# Heavy-chain and light-chain swaps on a head-to-tail stopper: a study guide

The surface in question is a patch of strands and neighboring loops, where oily side chains sit among acidic and basic ones. It belongs to a head-to-tail stopper from Nocardioides sp. JQ2195, part of the joint between a phage's head and its tail. The binder is an antibody Fv. Every structure and binding effect here is computed, not measured; plausible as they are, they remain predictions.

Target: MRRIVVTHVQVTETTDDYGNTVTVETPVDVPRCLLAPRSSTERTDPHSPAVISGSQLYMPARSTPPAPADYFLIDGKRYDAEGEPGVWPGRGIEVAVKHIP

Starting binder: VH: EVQLQESGPSLVKPSQTLSLTCSVTGDSIKSYRWSWIRKFPGNKLEYMGYIFVSGITYYHPSLKSRISITRDTSKNQYYLQLNSVTTEDTATYYCARGRLDYWGQGTSVTVSS VL: DIVLTQSPATLSVTPGDSVSLSCRASQSVDEDVHWYQQKSHESPRLLIKYTDMLESGIPSRFSGSGSGTDFTLSINSVETEDFGMYFCQQVTNLSSTFGGGTKLEIK

In silico complex, binder last:
């Protein structure tokens, strides 16, 4: 199984001189990641959202765990984190992710 | 298949602005980071900067006062402007996708009186 | 800027030889080095990412190693199509830089 490079887009909010909230994005490339599908999901309901299949992103232990507003780019496709990351010191970081069409 | 093609003038006079276009086919420029790189005579490569998926830009500090990278997502094109050029800006200019996995053919630009 | 020094500047070999190309950084770049090939009249081609991650479609005779400041591109049994320029690039920070290149030429 081949490891990939993932872009972790770190999203922070700051306040400008006028009190407005502004978003700052910092793209950080994370090598040696693995993206694995959790399951293949067949469409069983015509009104089901496009987000029914899940994937697990595995990141190296030295990586920064995603914050709630962060997202990932993998092969030009956006993925958002679902829930809290699993942090395994010395072993890795595990993130449930959902492809955003 | 992803293809990138640079276009623009081959000759620019000193103090003018160099403007180049990268036309992308086979992929959307909204999906990746898109870069400009140049190669000087003598085989020296320089990373110039990029425009990111969100539209934010990064410029190499040595160029930051003179460079602008923009895009037109409806045309699937992105652009380089380099102001106040000198003969030291004579190079082959490349556009490239992402982590430089796809490159254009390059366009030769000479800055000369 | 982080300076990358590639050596040798020119390496003359016979097809079938195995070779190693050196890239040395002026300060630690961890494992954040990429390698490119550029043949005459062609654009650069990404070979290896992050020291040792072989890019899809690149022959397995190419491999990379190193960490910190010393990096090596290895070509096992050079083929005639491998002659050309080879560049390393560091990507540890936003001010990414390239090495000066090594010319691999037929002896």
């Amino acid at each position: 199984m081949r490891r990939i490079v993932v872009t972790h887009v770190q999203v922070t909010e700051t306040t400008d001189d006028y009190g407005n909230t502004v978003t700052v994005e910092t793209p950080v490339d994370v090598p040696r990641c693995l993206l694995a599908p959790r399951s293949s999901t067949e469409r069983t309901d015509p009104h089901s959202p496009a987000v029914i299949s899940g994937s697990q992103l595995y990141m190296p232990a030295r990586s920064t765990p995603p914050a709630p507003a962060d997202y990932f780019l993998i092969d030009g496709k956006r993925y958002d984190a679902e829930g809290e990351p699993g942090v395994w010191p010395g072993r890795g970081i595990e993130v449930a992710v959902k492809h955003i069409p | 298949e992803v293809q990138l093609q640079e276009s623009g003038p081959s000759l620019v006079k000193p103090s003018q602005t160099l403007s180049l276009t990268c036309s992308v086919t086979g992929d959307s420029i909204k999906s990746y980071r898109w870069s400009w790189i140049r190669k000087f005579p003598g085989n020296k490569l320089e990373y110039m900067g990029y425009i990111f998926v969100s539209g934010i830009t990064y410029y190499h500090p040595s160029l930051k006062s003179r460079i602008s990278i923009t895009r037109d997502t409806s045309k699937n094109q992105y652009y380089l402007q380099l102001n106040s050029v000198t003969t030291e800006d004579t190079a082959t200019y490349y556009c490239a996708r992402g982590r430089l996995d796809y490159w254009g053919q390059g366009t030769s630009v000479t800055v000369s009186s | 800027d982080i300076v990358l020094t590639q050596s040798p500047a020119t390496l003359s070999v016979t097809p079938g030889d195995s070779v190693s190309l050196s890239c040395r950084a002026s300060q630690s770049v961890d494992e954040d080095v990429h390698w490119y090939q550029q043949k005459s009249h062609e654009s650069p081609r990404l070979l290896i990412k992050y020291t040792d991650m072989l890019e899809s479609g690149i022959p397995s005779r190419f491999s990379g190693s190193g960490s910190g400041t010393d990096f090596t591109l290895s070509i096992n049994s050079v083929e005639t199509e491998d002659f050309g320029m080879y560049f390393c690039q560091q990507v540890t920070n936003l001010s990414s830089t390239f090495g000066g290149g090594t010319k691999l030429e037929i002896k």

Numbering runs sequentially along each chain. In the starting model, heavy-chain Phe52 covers target Thr7, Val9, Pro27 and Leu73, while heavy-chain Arg33 and Arg99 pair with target Asp29. Light-chain Tyr50 packs on target Val5 and Pro31, and light-chain Glu31 and Asp52 pair with target Arg32. Each variant below is compared with the reference, meaning the best design so far.

## Heavy-chain p.Ser31Lys

What's the binding verdict on heavy-chain p.Ser31Lys?

Prediction: Favorable: stronger binding. The swap is carried forward.

Ser31 packs on target Gly76, and so does Lys31. Nearby, heavy-chain Tyr32 loses its hydrogen bond to the backbone of target Asp75. The listed contacts don't explain the gain; lysine's positive charge near acidic Asp75 may help.

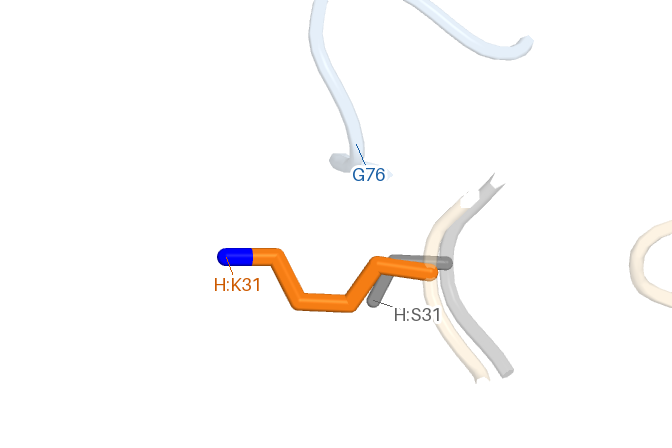
Heavy-chain p.Ser31Lys beside target Gly76, with the old side chain gray, the new one orange and the target blue. Each close-up shows one of several predicted models, with close polar atoms joined by dashes; some don't hold up in repeat predictions, and the text doesn't count them.

## Heavy-chain p.Phe52Val with p.Arg99Ile

Do heavy-chain p.Phe52Val and p.Arg99Ile together weaken or strengthen binding to the target?

Prediction: They weaken it, by a large margin. The reference stays.

Phe52 spans target Thr7, Val9, Pro27 and Leu73. Arg99 packs on Val5, hydrogen-bonds to Thr7 and pairs with Asp29. The model finds no reliable placement for the variant, so its new contacts can't be read. Valine probably fills less of the oily patch than phenylalanine, and isoleucine can't keep a salt bridge, but the pair doesn't show which loss matters more.

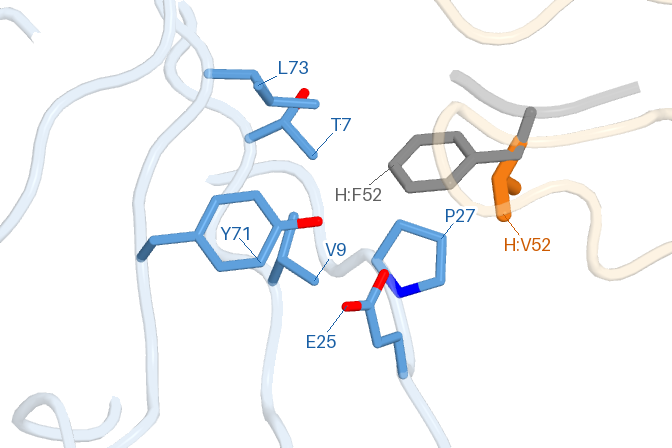
Heavy-chain p.Phe52Val, drawn with target Thr7, Val9, Glu25, Pro27, Tyr71 and Leu73.

## Heavy-chain p.Tyr32His with light-chain p.Tyr50Arg

How would heavy-chain p.Tyr32His plus light-chain p.Tyr50Arg change the binder's engagement with the target?

Prediction: The pair weakens engagement severely. The reference stays.

Heavy-chain Tyr32 packs on target Asp75 and Gly76. Light-chain Tyr50 packs on Val5 and Pro31, and its backbone hydrogen-bonds to target Arg32. With both replaced, the model no longer settles on a binding position. Arginine puts a positive charge near target Arg32, a likely clash of charges, though this pair can't separate the two swaps.

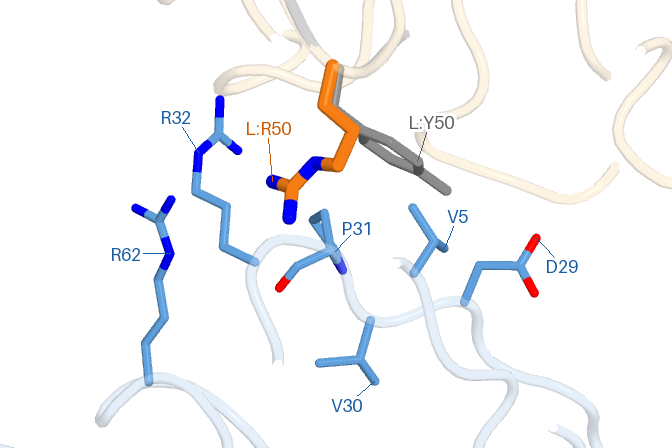
Light-chain p.Tyr50Arg laid onto the earlier design's pose, with target Val5, Asp29, Val30, Pro31, Arg32 and Arg62.

## Heavy-chain p.Tyr50Asp with light-chain p.Asp52Gly

For my report, what is the expected effect on binding of heavy-chain p.Tyr50Asp plus light-chain p.Asp52Gly?

Prediction: Expected to diminish binding greatly. The reference stays.

Heavy-chain Tyr50 only grazes target Pro27, whereas light-chain Asp52 forms a salt bridge with target Arg32. Glycine has no side chain to keep that bridge, which may explain part of the damage. The variant's position is too uncertain to show what replaces it, and the swaps aren't tested apart.

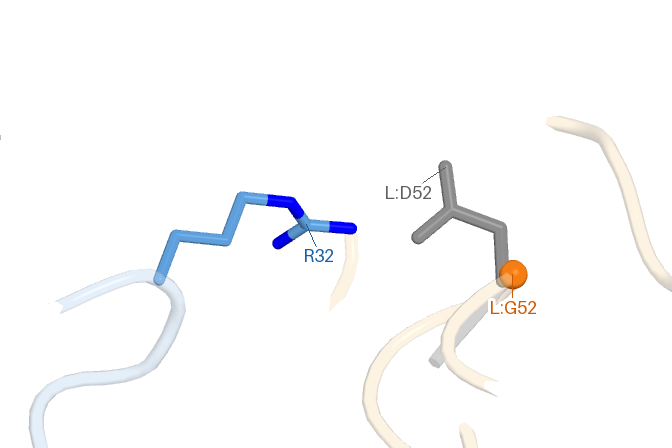
Light-chain p.Asp52Gly laid onto the earlier design's pose, near target Arg32.

## Light-chain p.Ser56Gln with p.Thr92Lys

Should I expect light-chain p.Ser56Gln and p.Thr92Lys to boost binding?

Prediction: Yes, a boost is likely. Both swaps are carried forward.

Neither Ser56 nor Thr92 has a steady partner on the target. Gln56 gains a hydrogen bond to target Arg2, while Lys92 still touches nothing steadily. Glutamine's longer polar side chain plausibly helps, but Lys92 can't be ruled in or out.

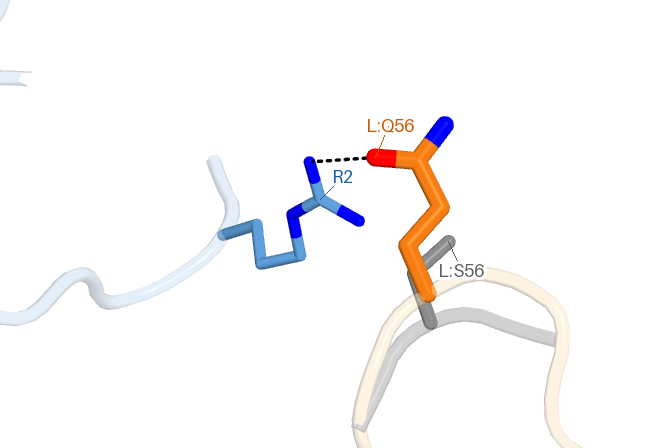
Light-chain p.Ser56Gln and target Arg2.

## Heavy-chain p.Arg99His with light-chain p.Tyr50Phe

What's the binding verdict on heavy-chain p.Arg99His plus light-chain p.Tyr50Phe?

Prediction: Indifferent: no real change. The reference stays.

Arg99 gives up its hydrogen bond to target Thr7 and its salt bridge with Asp29; His99 packs on Val5 and Asp29 and hydrogen-bonds to Asp29. Phe50 keeps Tyr50's packing on Val5 and Pro31, and its backbone bond to target Arg32. Light-chain Met53 also gains packing on Pro31. The aromatic ring, rather than the tyrosine hydroxyl, seems to do most of the work at light-chain position 50, although a paired test could hide opposing effects.

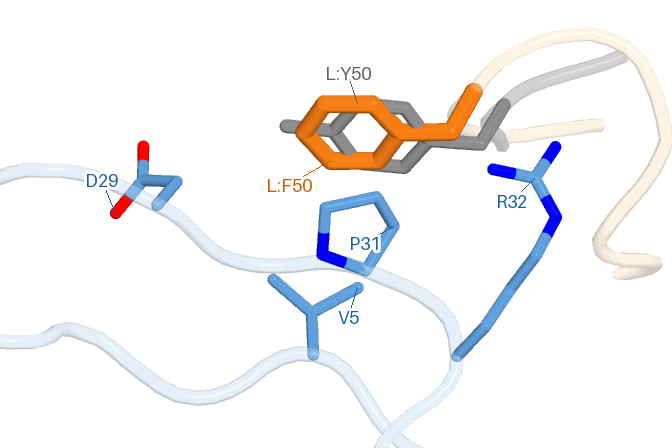
Light-chain p.Tyr50Phe with target Val5, Asp29, Pro31 and Arg32.

## Light-chain p.Tyr50Arg

Does light-chain p.Tyr50Arg, on its own, weaken or strengthen binding to the target?

Prediction: It weakens binding, again by a large margin. The reference stays.

Tyr50's packing on target Val5 and Pro31 is put at risk, and the model finds no dependable placement with Arg50. This single swap is enough to do the harm seen when it was paired with heavy-chain p.Tyr32His. Losing the ring and adding positive charge near target Arg32 is a likely reason. Whether His32 also hurts remains open.

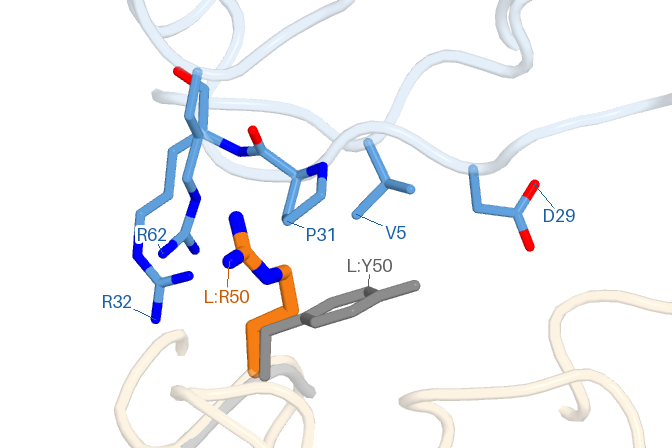
Light-chain p.Tyr50Arg laid onto the earlier design's pose, with target Val5, Asp29, Pro31, Arg32 and Arg62.

## Heavy-chain p.Arg99Lys with light-chain p.Met53Ser

How would heavy-chain p.Arg99Lys plus light-chain p.Met53Ser change the binder's engagement with the target?

Prediction: The pair weakens engagement severely. The reference stays.

Arg99 packs on target Val5, bonds to Thr7 and pairs with Asp29; Lys99 merely brushes Val5 and Thr7. Met53 packs on Ile4 and Val5, but Ser53 holds no steady contact. Small, polar serine probably covers oily residues poorly. Both sites lose contacts, so the blame can't be divided.

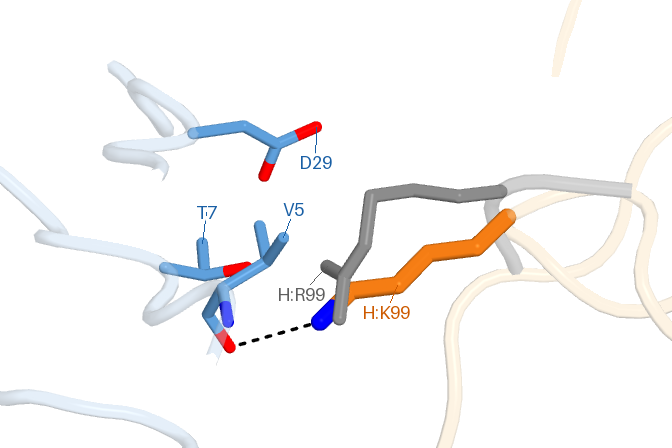
Heavy-chain p.Arg99Lys with target Val5, Thr7 and Asp29.

## Heavy-chain p.Ile56Ser with light-chain p.Leu94Gln

What, in short, is the expected effect on binding of heavy-chain p.Ile56Ser plus light-chain p.Leu94Gln?

Prediction: Expected to have no real effect. The reference stays.

Ile56 packs on target Pro27, and Ser56 drops that contact. At light-chain position 94, neither leucine nor glutamine touches the target steadily. The Ile56 contact therefore seems to be worth little, unless the two swaps offset each other.

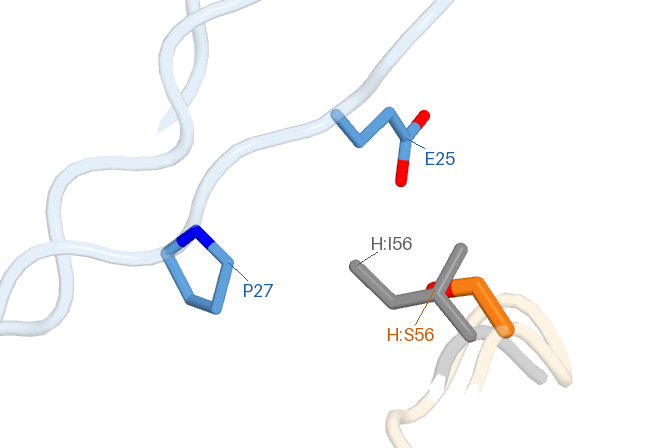
Heavy-chain p.Ile56Ser with target Glu25 and Pro27.

## Heavy-chain p.Lys31Thr with p.Tyr32Asn

Should I expect heavy-chain p.Lys31Thr and p.Tyr32Asn to boost binding?

Prediction: No, expect a decline. The reference stays.

Thr31 still packs on target Gly76, as Lys31 does. Tyr32 packs on both Asp75 and Gly76, but Asn32 keeps only Gly76. Light-chain Met53 gains packing on target Arg32, which doesn't rescue the variant. Asparagine's smaller side chain may cover this loop less well, though the loss of Lys31 could contribute.

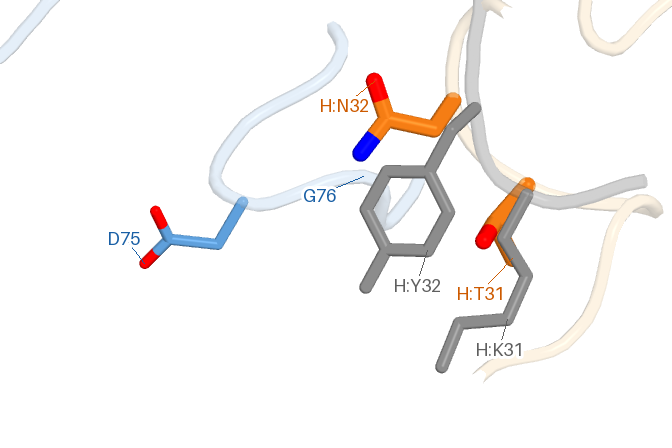
Heavy-chain p.Lys31Thr and p.Tyr32Asn with target Asp75 and Gly76.

## Light-chain p.Tyr50Trp

What's the binding verdict on light-chain p.Tyr50Trp?

Prediction: Unfavorable: weaker binding. The reference stays.

Trp50 keeps Tyr50's packing on target Val5 and Pro31 and its backbone bond to Arg32, and adds packing on Asp29. Meanwhile light-chain Met53 leaves Ile4 and Val5 for Arg32. The bulkier ring may disturb its neighbor, costing more than it gains.

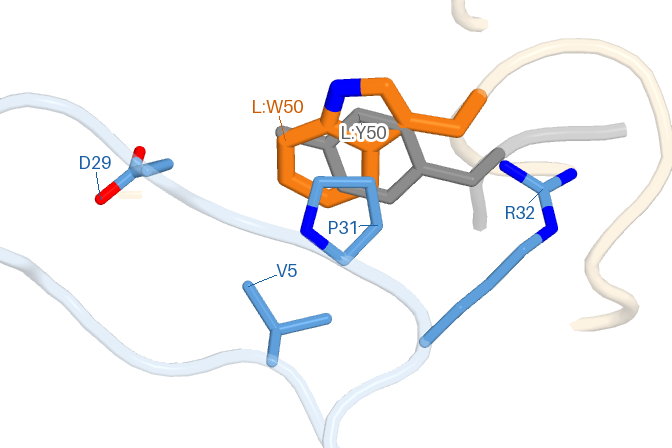
Light-chain p.Tyr50Trp with target Val5, Asp29, Pro31 and Arg32.

## Heavy-chain p.Tyr32Lys with light-chain p.Tyr50Gln

Do heavy-chain p.Tyr32Lys and light-chain p.Tyr50Gln together weaken or strengthen binding to the target?

Prediction: They weaken it, by a large margin. The reference stays.

Heavy-chain Tyr32 starts out on target Asp75 and Gly76, and light-chain Tyr50 on Val5 and Pro31. The variant has no trustworthy placement, so neither new side chain's contacts are known. Glutamine lacks the aromatic ring that seems useful at light-chain position 50, but Lys32 may share the blame.

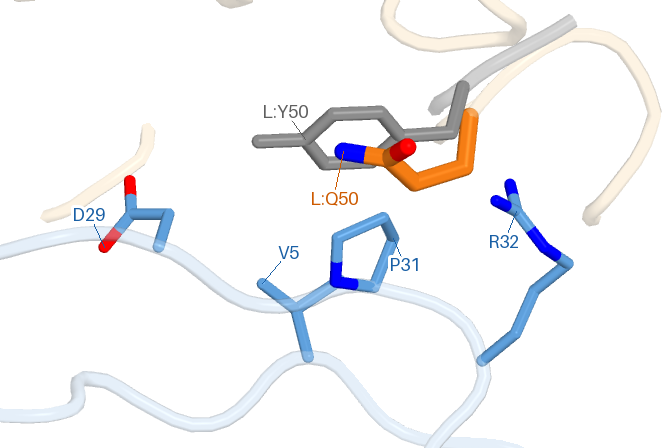
Light-chain p.Tyr50Gln with target Val5, Asp29, Pro31 and Arg32.

## Heavy-chain p.Phe52Leu with p.Ser54Glu

How would heavy-chain p.Phe52Leu plus p.Ser54Glu change the binder's engagement with the target?

Prediction: The pair weakens engagement severely. The reference stays.

Phe52 covers target Thr7, Val9, Pro27 and Leu73, while Ser54 hydrogen-bonds to target Glu25. The variant's placement is unreliable. Glu54 would bring negative charge toward Glu25, a plausible source of repulsion, but Leu52 is changed at the same time.

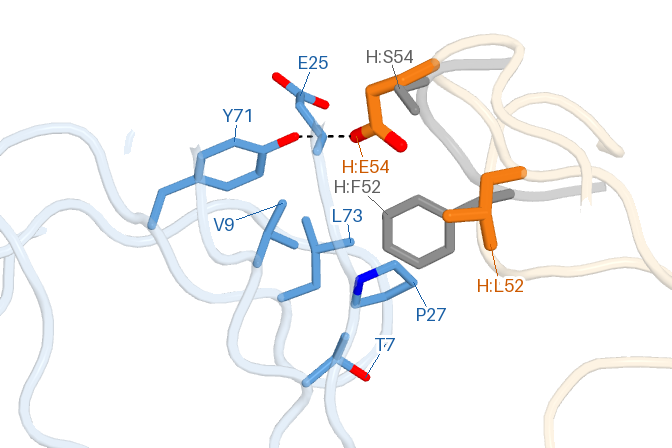
Heavy-chain p.Phe52Leu and p.Ser54Glu with target Thr7, Val9, Glu25, Pro27, Tyr71 and Leu73.

## Heavy-chain p.Tyr32Phe with p.Phe52Leu

What is the expected effect on binding, for a short report, of heavy-chain p.Tyr32Phe plus p.Phe52Leu?

Prediction: Expected to diminish binding greatly. The reference stays.

Phe32 retains Tyr32's packing on target Asp75 and Gly76. Leu52 keeps only Pro27, losing Thr7, Val9 and Leu73; heavy-chain Tyr50 gains packing on Pro27. The smaller, non-aromatic leucine is the likelier culprit, since the visible losses are at position 52.

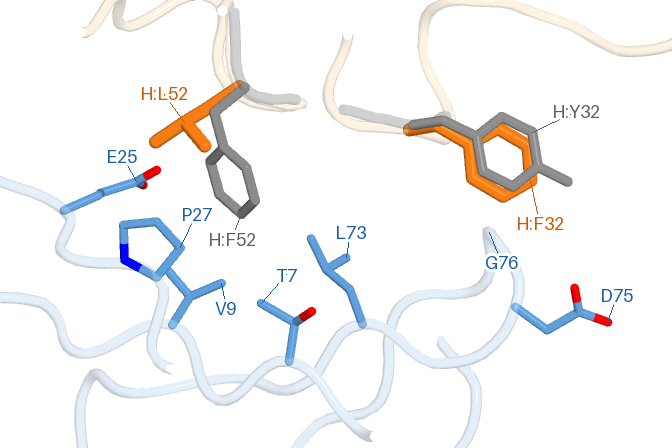
Heavy-chain p.Tyr32Phe and p.Phe52Leu with target Thr7, Val9, Glu25, Pro27, Leu73, Asp75 and Gly76.

## Heavy-chain p.Ile56Ser with p.Arg99Met

Should I expect heavy-chain p.Ile56Ser and p.Arg99Met to boost binding?

Prediction: Yes, a boost is likely. Both swaps are carried forward.

Ser56 again loses Ile56's packing on target Pro27. Met99 gives up Arg99's bond to Thr7 and salt bridge with Asp29, but packs on Val5 and Asp29. Light-chain Lys49 gains Val5, and light-chain Met53 gains Pro31 and Arg32. Methionine's nonpolar side chain may suit Val5, though the pair leaves the credit shared.

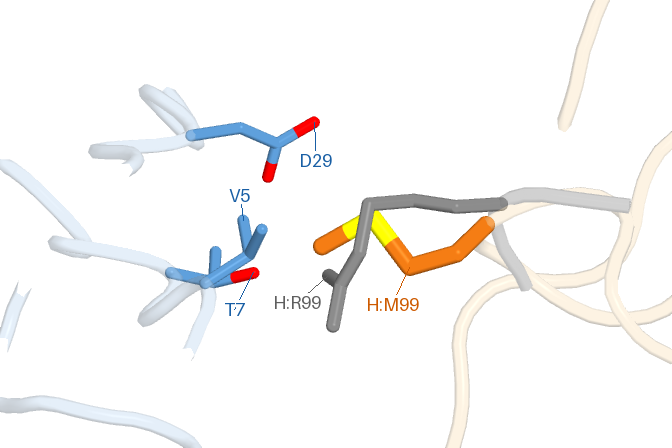
Heavy-chain p.Arg99Met with target Val5, Thr7 and Asp29.

## Heavy-chain p.Tyr32Arg with light-chain p.Tyr50His

What's the binding verdict on heavy-chain p.Tyr32Arg plus light-chain p.Tyr50His?

Prediction: Indifferent: no real change. The reference stays.

Heavy-chain Arg32 keeps the packing on target Asp75 and Gly76 and adds a salt bridge with Asp75. His50 keeps Tyr50's contacts with Val5, Pro31 and target Arg32, while heavy-chain Phe52 loses Thr7. Histidine is also aromatic, which may be why it is tolerated, although the new salt bridge could be masking a cost.

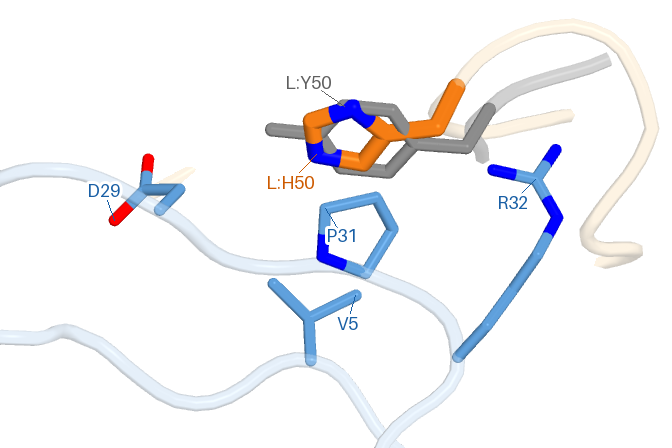
Light-chain p.Tyr50His with target Val5, Asp29, Pro31 and Arg32.

## Heavy-chain p.Lys30Thr

Does heavy-chain p.Lys30Thr weaken or strengthen binding to the target?

Prediction: Neither; it's about steady. The reference stays.

Neither Lys30 nor Thr30 has a steady target contact. Heavy-chain Tyr32 gains a hydrogen bond to the backbone of target Asp75, yet no clear benefit follows. That bond alone seems to be worth little.

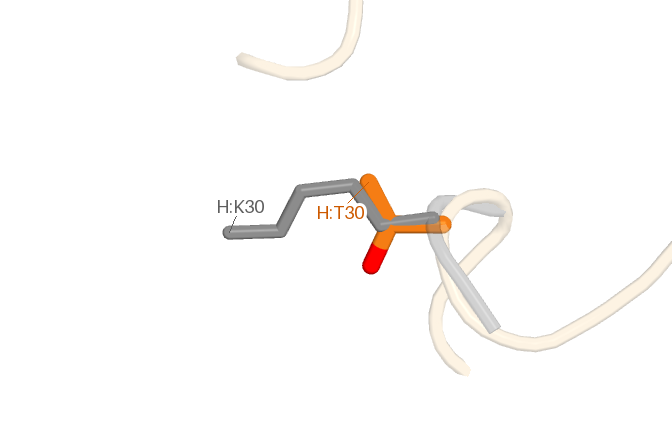
Heavy-chain p.Lys30Thr, with no target residue close enough to be drawn.

## Heavy-chain p.Lys31Asp with p.Gly98Asp

How would heavy-chain p.Lys31Asp plus p.Gly98Asp change the binder's engagement with the target?

Prediction: The pair strengthens engagement. Both swaps are carried forward.

Asp31 packs on target Gly76, as Lys31 did, and Asp98, like Gly98, has no steady contact. The gains are next door: heavy-chain Tyr32 hydrogen-bonds to both the backbone and side chain of target Asp75, and heavy-chain Arg97 forms a salt bridge with it. That opposite-charge pairing plausibly helps, but the contacts don't show which swap brings it about.

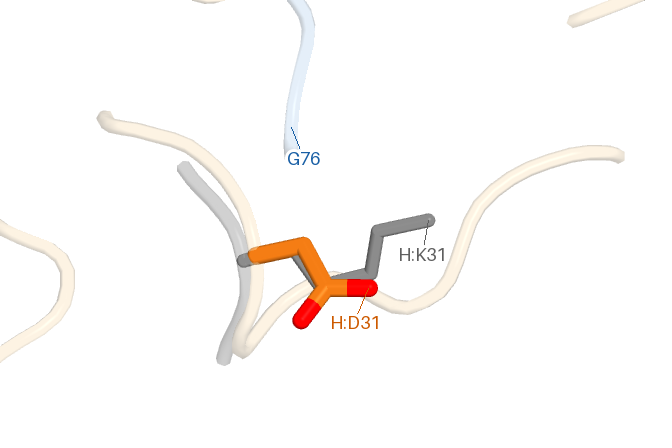
Heavy-chain p.Lys31Asp beside target Gly76.

## The best design

The last reference is the best design overall, with predicted binding far stronger than the start's. It carries heavy-chain Asp31, Ser56, Asp98 and Met99, and light-chain Gln56 and Lys92.

Final binder: VH: EVQLQESGPSLVKPSQTLSLTCSVTGDSIKDYRWSWIRKFPGNKLEYMGYIFVSGSTYYHPSLKSRISITRDTSKNQYYLQLNSVTTEDTATYYCARDMLDYWGQGTSVTVSS VL: DIVLTQSPATLSVTPGDSVSLSCRASQSVDEDVHWYQQKSHESPRLLIKYTDMLEQGIPSRFSGSGSGTDFTLSINSVETEDFGMYFCQQVKNLSSTFGGGTKLEIK

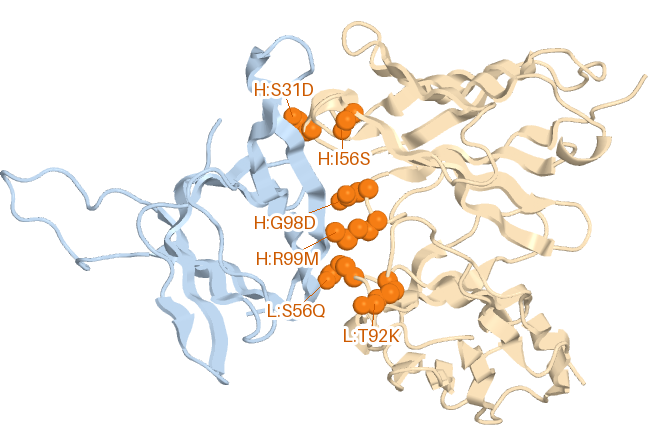
The whole final complex, with the target pale blue, the binder pale orange and the side chains that differ from the start as orange spheres.

## What does this target want from a binder?

The predictions favor a large aromatic side chain at heavy-chain position 52, over target Thr7, Val9, Pro27 and Leu73. Every variant with valine or leucine there falls far behind, though always alongside another swap.

At light-chain position 50, they favor a mid-sized aromatic ring against target Val5 and Pro31. Phenylalanine and histidine hold steady in paired tests, tryptophan alone is worse, and arginine alone is much worse. Glutamine also fails, but only in a pair.

Heavy-chain position 99 accepts methionine in a favorable pair and histidine in a neutral one; lysine and isoleucine appear only in poor pairs. Keeping light-chain Met53 on the oily residues looks prudent.

Charge should be matched: acids at light-chain positions 31 and 52 for target Arg32, and arginines at heavy-chain positions 33 and 97 for target Asp29 and Asp75. Gln56 on the light chain offers a polar partner for target Arg2. Best avoided are positive charge at light-chain position 50 and, more tentatively, an acid at heavy-chain position 54, facing target Glu25.